Designing a minibinder for D-alanine--poly(phosphoribitol) ligase subunit 2

The target is D-alanine--poly(phosphoribitol) ligase subunit 2 from Actinomycetes, or possibly one domain of it. Every structure and binding effect described here is computed, not measured.

Target sequence: MTDQHERTIEEITRFLTDALRRPIGPDDDYFALGLVDSLFALELVTYVEERFSLTVEVEDLDLDSFRTAHRLTAFVLGKTGSDEPTRIHADDH

Starting binder, 67 residues: SEEIKKIYEAILSKLESIERSLKEIVREELGEGEEREKLIDAIINITFYLILRTKLFYREILRELAQ

Backbone model:
Amino acid sequence: MTDQHERTIEEITRFLTDALRRPIGPDDDYFALGLVDSLFALELVTYVEERFSLTVEVEDLDLDSFRTAHRLTAFVLGKTGSDEPTRIHADDH
Amino acid sequence: SEEIKKIYEAILSKLESIERSLKEIVREELGEGEEREKLIDAIINITFYLILRTKLFYREILRELAQ
């Protein structure tokens, strides 16, 4: 639930902070900041696949999902169908 | 196979080199400014898509070979 979301965003933020060697806030767009290139983006995909046991599919190839820790956390939680409580899905927007 | 892995890694290396070269061309043709930044961002987006698509094709090939 809330604990999983907080745990996930903290872990992703820590990875980004360590990899980029500077503090990265949840809404910092590290692509717009000029901190990353395409090889880093591949490393990021590999990290989330292995760490969170998910598979990035062709339909997931949307750079916007990877631009910030906040968006990447939402992507990870959506892909894993994680331990969050089940909700009526139709109106999640 | 080891040969397919070598080809995959070579493709990734070439895509990285192409990205770098395209950025250099943009920087040589355009002075600093918003237009230059937009083109560099576009180059990164295109290269990112190609790299990930290549990774996904490689994964599919490995899956087929395991059958």

The target's site has a hydrophobic patch including Phe31, Leu39, Ala41, Leu42, Val45, Leu61, Leu63 and Phe66. Nearby lie Ser38, Arg67 and the acidic Asp37, Glu49, Glu57, Asp62 and Asp64. The binder meets it mainly with its second helix (including positions 41 to 59), assisted by its first (12, 16 and 19).

Each round makes substitutions in the reference, meaning the best binder so far.

Q: Binder Phe48 lies against target Ala41, Leu63 and Phe66, with a backbone hydrogen bond to Ser38. What does p.Phe48Tyr do?

A: It is expected to hurt. Tyrosine keeps target Ala41 and Leu63 but loses Phe66 and the hydrogen bond. Its hydroxyl probably fits poorly in this nonpolar pocket.

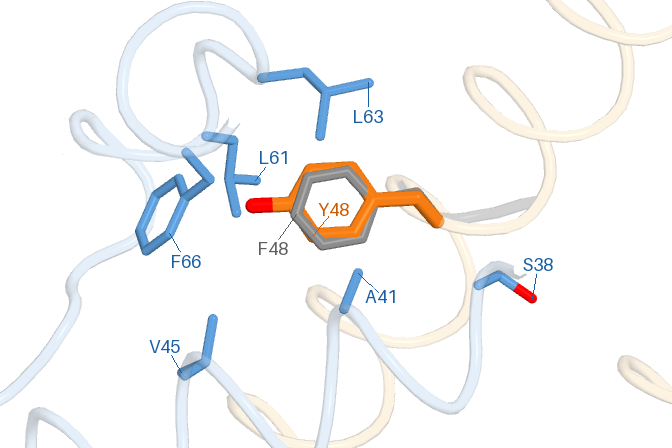
p.Phe48Tyr, with the old side chain gray, the new one orange, and target residues including Ala41, Leu63 and Phe66 blue. The close-ups each come from a single predicted structure, whose polar contacts are dashed; the discussion ignores those that don't recur across predictions.

Q: How does p.Phe48Leu fare in the same pocket?

A: It comes out behind in the prediction, losing the same contacts. Leucine is nonpolar, so phenylalanine's shape and reach seem to matter too.

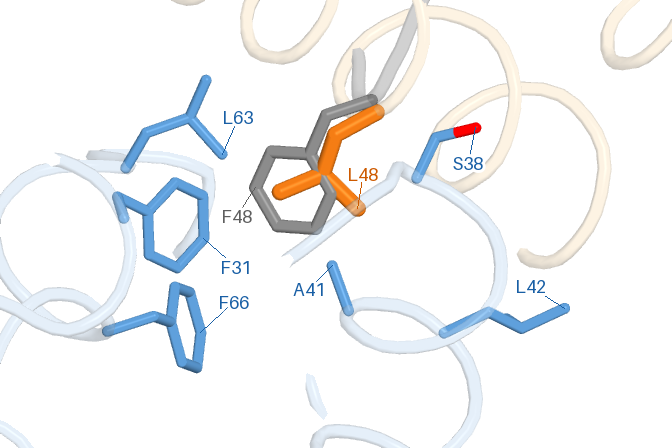
p.Phe48Leu beside target Ala41, Leu63 and Phe66.

Q: Binder Glu19 hydrogen-bonds to target Ser38, while binder Lys55 touches target Leu42 and forms a salt bridge with Glu49. What about p.Glu19Asn + p.Lys55Val?

A: This design is predicted to bind more weakly. The binder shifts, asparagine finds no steady partner, and valine meets target Ala41, Leu42 and Val45. The lost polar links may outweigh that packing, though neither substitution is isolated.

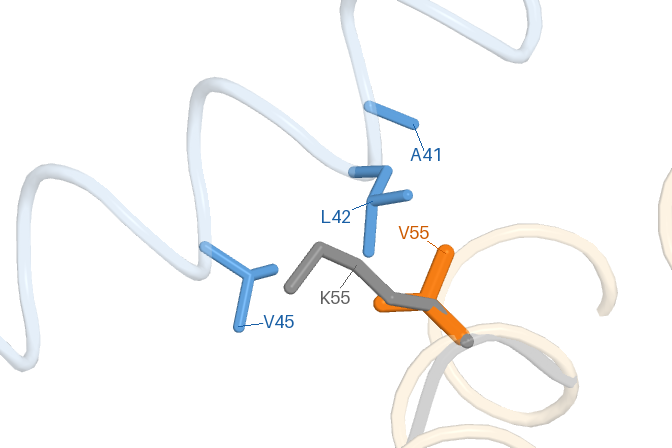
p.Lys55Val near target Ala41, Leu42 and Val45, with the old binder overlaid on the new pose.

Q: Binder Leu52 covers target Val45 and Leu61, and binder Leu56 covers target Glu57, Val58 and Leu61. What follows from p.Leu52Lys + p.Leu56Gly?

A: The calculation strongly disfavors it and cannot place the binder reliably. Lysine may bury a charge, while glycine removes packing and tends to destabilize helices.

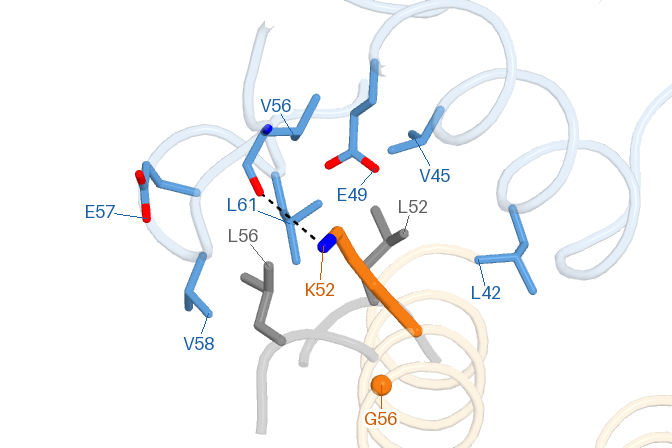
p.Leu52Lys + p.Leu56Gly near target Val45, Val58 and Leu61.

Q: Binder Ile51 rests on target Ser38 and Leu42. What happens when it changes alongside three familiar positions, in p.Glu19Asn + p.Phe48Gln + p.Ile51Tyr + p.Leu52Val?

A: Predicted binding is much weaker, with no dependable arrangement. Disturbed hydrophobic packing is plausible, but no single substitution can be blamed.

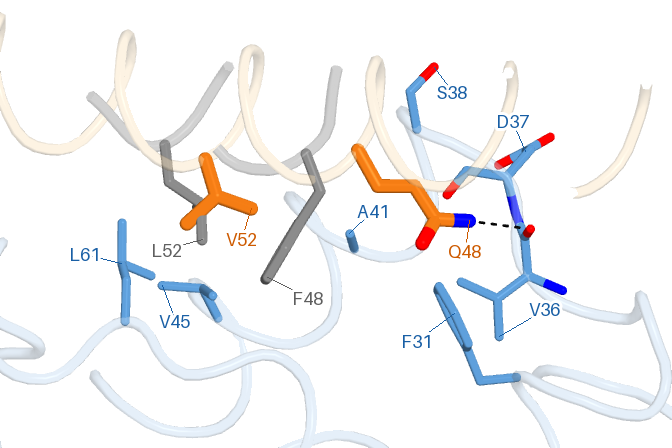
p.Phe48Gln + p.Leu52Val near target Ala41, Val45 and Leu61.

Q: Binder Asp41 forms a salt bridge with target Arg67. What does p.Asp41Gln change?

A: The prediction is about level, so the reference stays. Glutamine leans on target Phe31, suggesting that the bridge is dispensable or that packing compensates.

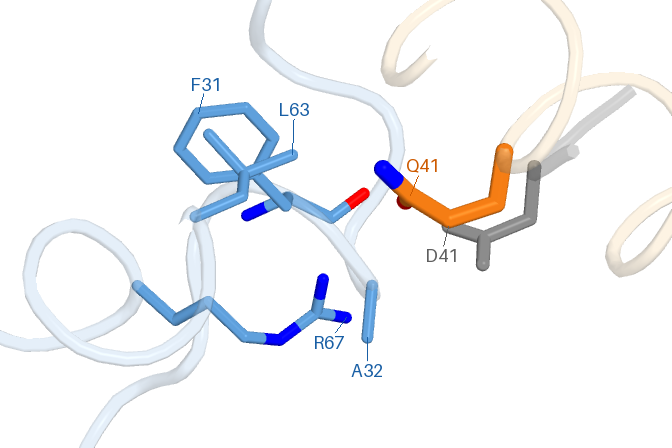
p.Asp41Gln near target Phe31 and Arg67.

Q: Binder Leu12 touches target Leu42. How does p.Leu12Met compare?

A: It is expected to make little difference and is not kept. Methionine also touches target Leu42, apparently doing the same job.

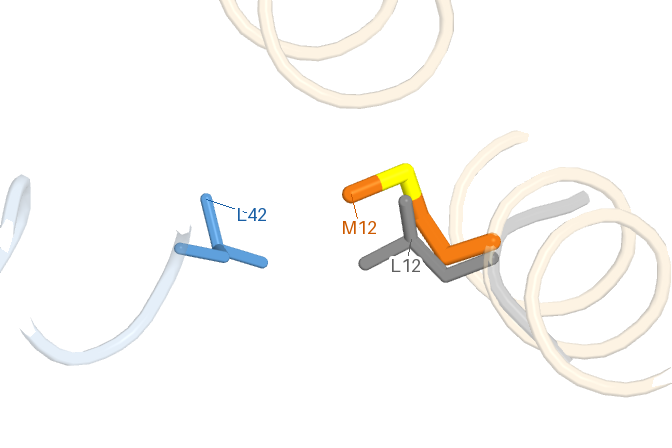
p.Leu12Met beside target Leu42.

Q: Binder Tyr8 only grazes target Leu42, while binder Leu12, Glu19 and Leu52 retain their original partners. What about p.Tyr8Ser + p.Leu12Tyr + p.Glu19Trp + p.Leu52Phe?

A: It falls far behind in the prediction, and its placement is uncertain. The new aromatic rings might crowd the interface.

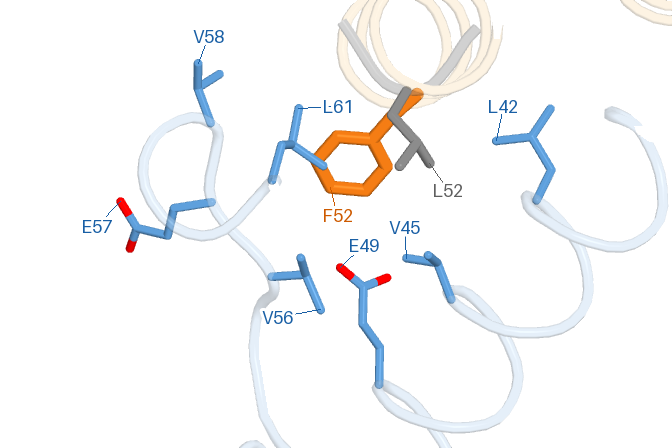
p.Leu52Phe near target Val45, Val56 and Leu61.

Q: What does p.Glu19Tyr do alone, replacing the glutamate bonded to target Ser38?

A: The calculation disfavors it. Tyrosine lies against target Asp37 and Ser38 without the hydrogen bond, and binder Lys55 loses its bridge to target Glu49. Either loss could contribute.

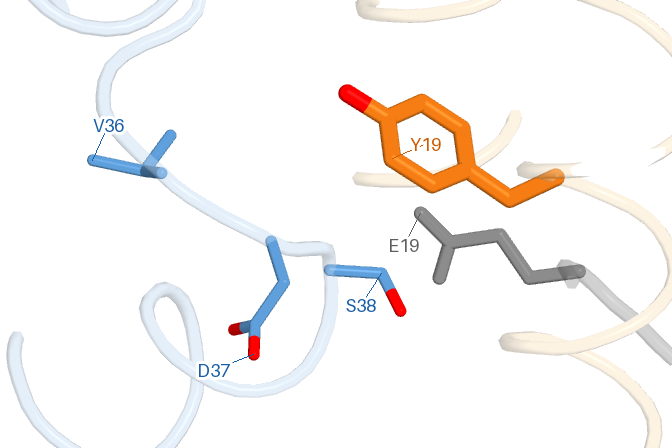
p.Glu19Tyr beside target Asp37 and Ser38.

Q: Binder Lys55 still touches target Leu42 and pairs with Glu49 in the reference. How does p.Lys55Tyr fare?

A: It is predicted to bind far more tightly and becomes the reference. Tyrosine spreads over target Leu42, Val45, Thr46 and Glu49, hydrogen-bonding to the last. It probably helps by covering more of this helix while retaining a polar link. Binder Thr47 also gains a hydrogen bond to target Ser38.

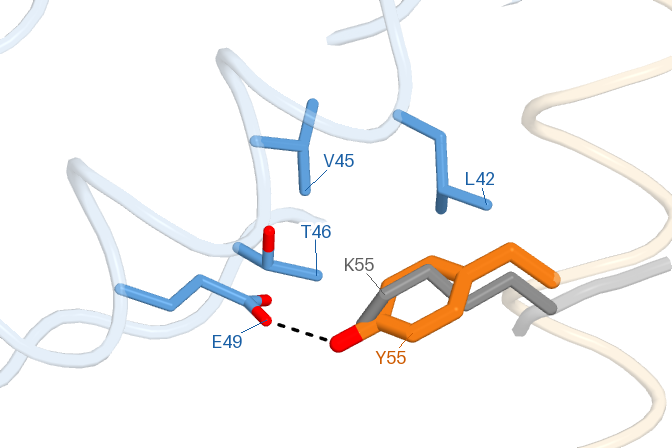
p.Lys55Tyr beside target Leu42, Val45, Thr46 and Glu49.

Q: Binder Glu37 has no steady partner, and binder Arg53 touches target Val58 and Leu61. Binder Arg59 pairs with target Glu49 and Glu57 and bonds to the Val56 backbone. With binder Thr47 included, what does p.Glu37Met + p.Thr47Lys + p.Arg53Leu + p.Arg59Glu do?

A: It is expected to hurt greatly, and no trustworthy complex emerges. Reversing the charge at 59 may repel the target's glutamates, though any of these substitutions could contribute.

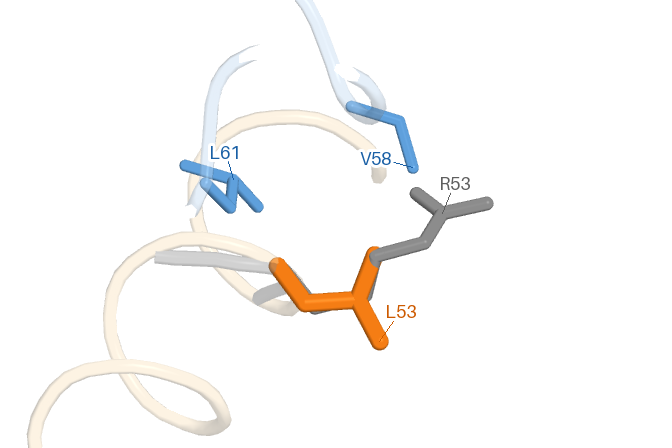
p.Arg53Leu beside target Val58 and Leu61.

Q: Binder Asn45 touches target Leu63. Binder positions 8, 19 and 48 still face target Leu42, Ser38 and the pocket, respectively. What about p.Tyr8Ile + p.Glu19Leu + p.Asn45Thr + p.Phe48Met?

A: It comes out far behind in the prediction, without a reliable placement. Earlier single substitutions make positions 19 and 48 reasonable suspects.

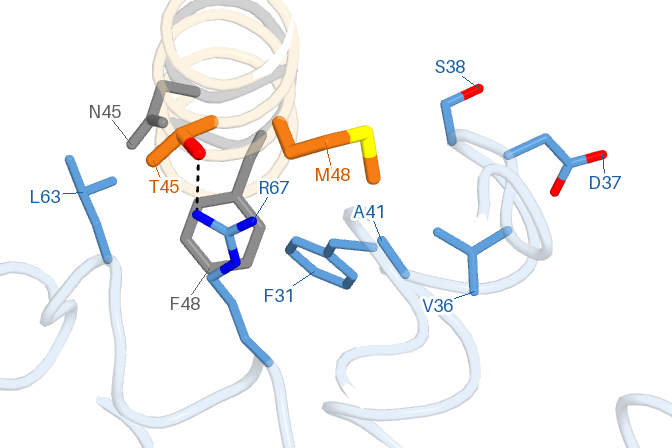
p.Asn45Thr + p.Phe48Met near target Phe31, Ala41 and Leu63.

Q: Binder Glu16 touches target Leu39 near Asp37, and binder Asn45 still meets target Leu63. What follows from p.Glu16Arg + p.Asn45Arg?

A: The calculation favors the pair, giving a new reference. Both keep their packing, while binder Arg16 forms a salt bridge with target Asp37, and binder Arg45 with target Asp62 and Asp64. Complementing these acids likely outweighs placing Arg45 near the target's positive Arg67, although the individual contributions are unknown.

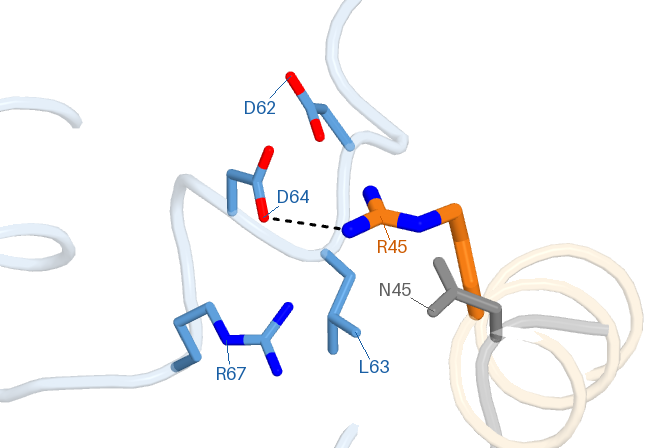
p.Asn45Arg near target Asp62, Leu63, Asp64 and Arg67.

Q: Neither Lys5 in the binder's first helix nor Leu30 in its loop steadily touches the target. What does p.Lys5Arg + p.Leu30Val do?

A: Predicted binding is essentially unchanged, and the reference stays. The replacements make no steady contact either, which probably explains it.

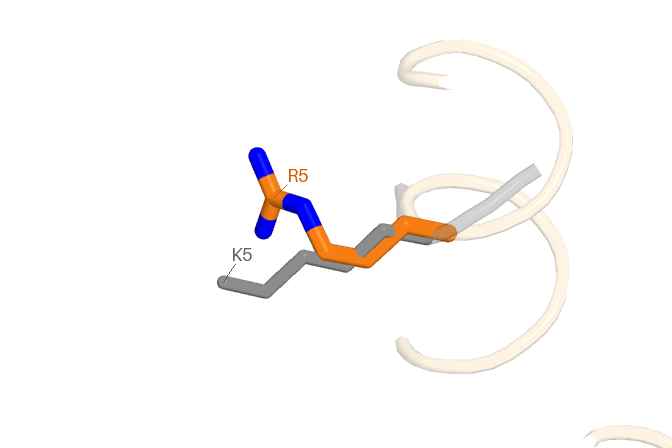
p.Lys5Arg, with no target residue close enough to draw.

Q: Binder Ile44 touches target Phe31 and Leu63, with a backbone hydrogen bond to Ser38. Binder Tyr49 meets target Leu61, and binder Ile51 meets target Ser38, Leu39 and Leu42. How does p.Leu30Val + p.Ile44His + p.Tyr49Ala + p.Ile51Met fare?

A: It comes out ahead in the prediction, and all four substitutions carry forward. Histidine keeps target Phe31 and the backbone bond, methionine keeps Ser38 and Leu39, alanine just brushes Leu61, and valine has no steady partner. Binder Phe48 gains contact with target Val45 and Leu61, perhaps settling better, but the contacts do not clearly explain the gain.

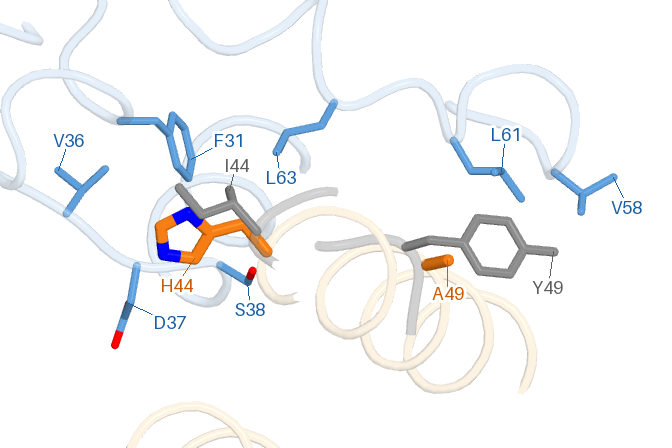
p.Ile44His + p.Tyr49Ala near target Phe31, Ser38 and Leu61.

Q: Binder His44 now meets target Phe31 and Ser38, and binder Arg59 still holds target Glu49, Val56 and Glu57. What about p.His44Tyr + p.Arg59Lys?

A: The prediction is roughly even, so neither is kept. Tyrosine adds contact with target Asp37 and a hydrogen bond to the Val36 backbone, while lysine retains only the Glu49 bridge. Gains and losses may cancel.

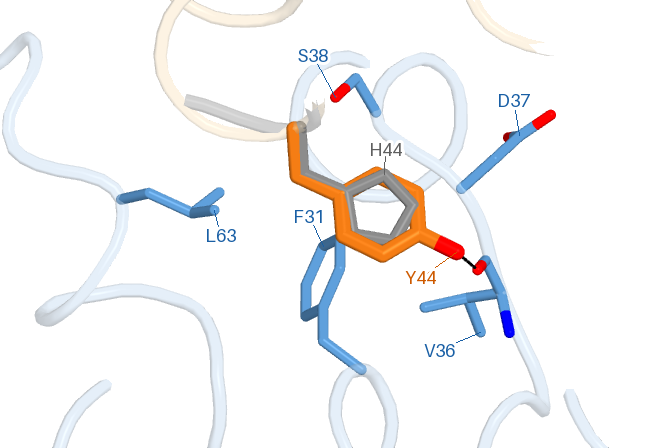
p.His44Tyr near target Phe31, Val36 and Asp37.

The best design overall carries p.Glu16Arg + p.Leu30Val + p.Ile44His + p.Asn45Arg + p.Tyr49Ala + p.Ile51Met + p.Lys55Tyr and is predicted to bind far more tightly than the start.

Final binder: SEEIKKIYEAILSKLRSIERSLKEIVREEVGEGEEREKLIDAIHRITFALMLRTYLFYREILRELAQ

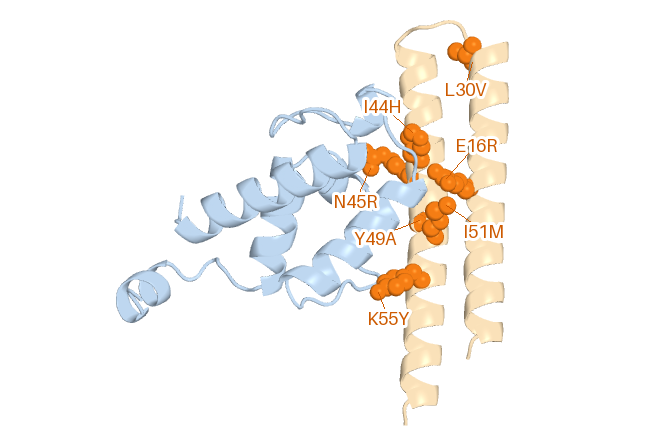
The final complex, with the target pale blue, the binder pale orange, and side chains that differ from the start as orange spheres.

The predictions favor a helix with a hydrophobic center: phenylalanine at binder position 48 against target Ala41, Leu63 and Phe66, and tyrosine at 55 to combine broad packing with a hydrogen bond to target Glu49. Leucines at 52 and 56 extend that surface, though they are only tested in combinations.

Around this center, the calculation favors binder Glu19 bonding to target Ser38, and designs with arginines at 16, 45 and 59 facing the target's acids. Binder positions 12 and 41 tolerate methionine and glutamine, respectively, and binder His44, Ala49 and Met51 are favored as part of a group. The predictions argue against tyrosine or leucine at 48 and against giving up the hydrogen bond at 19. Less certainly, they warn against charge or extra bulk at 52, glycine at 56 and an acid at 59.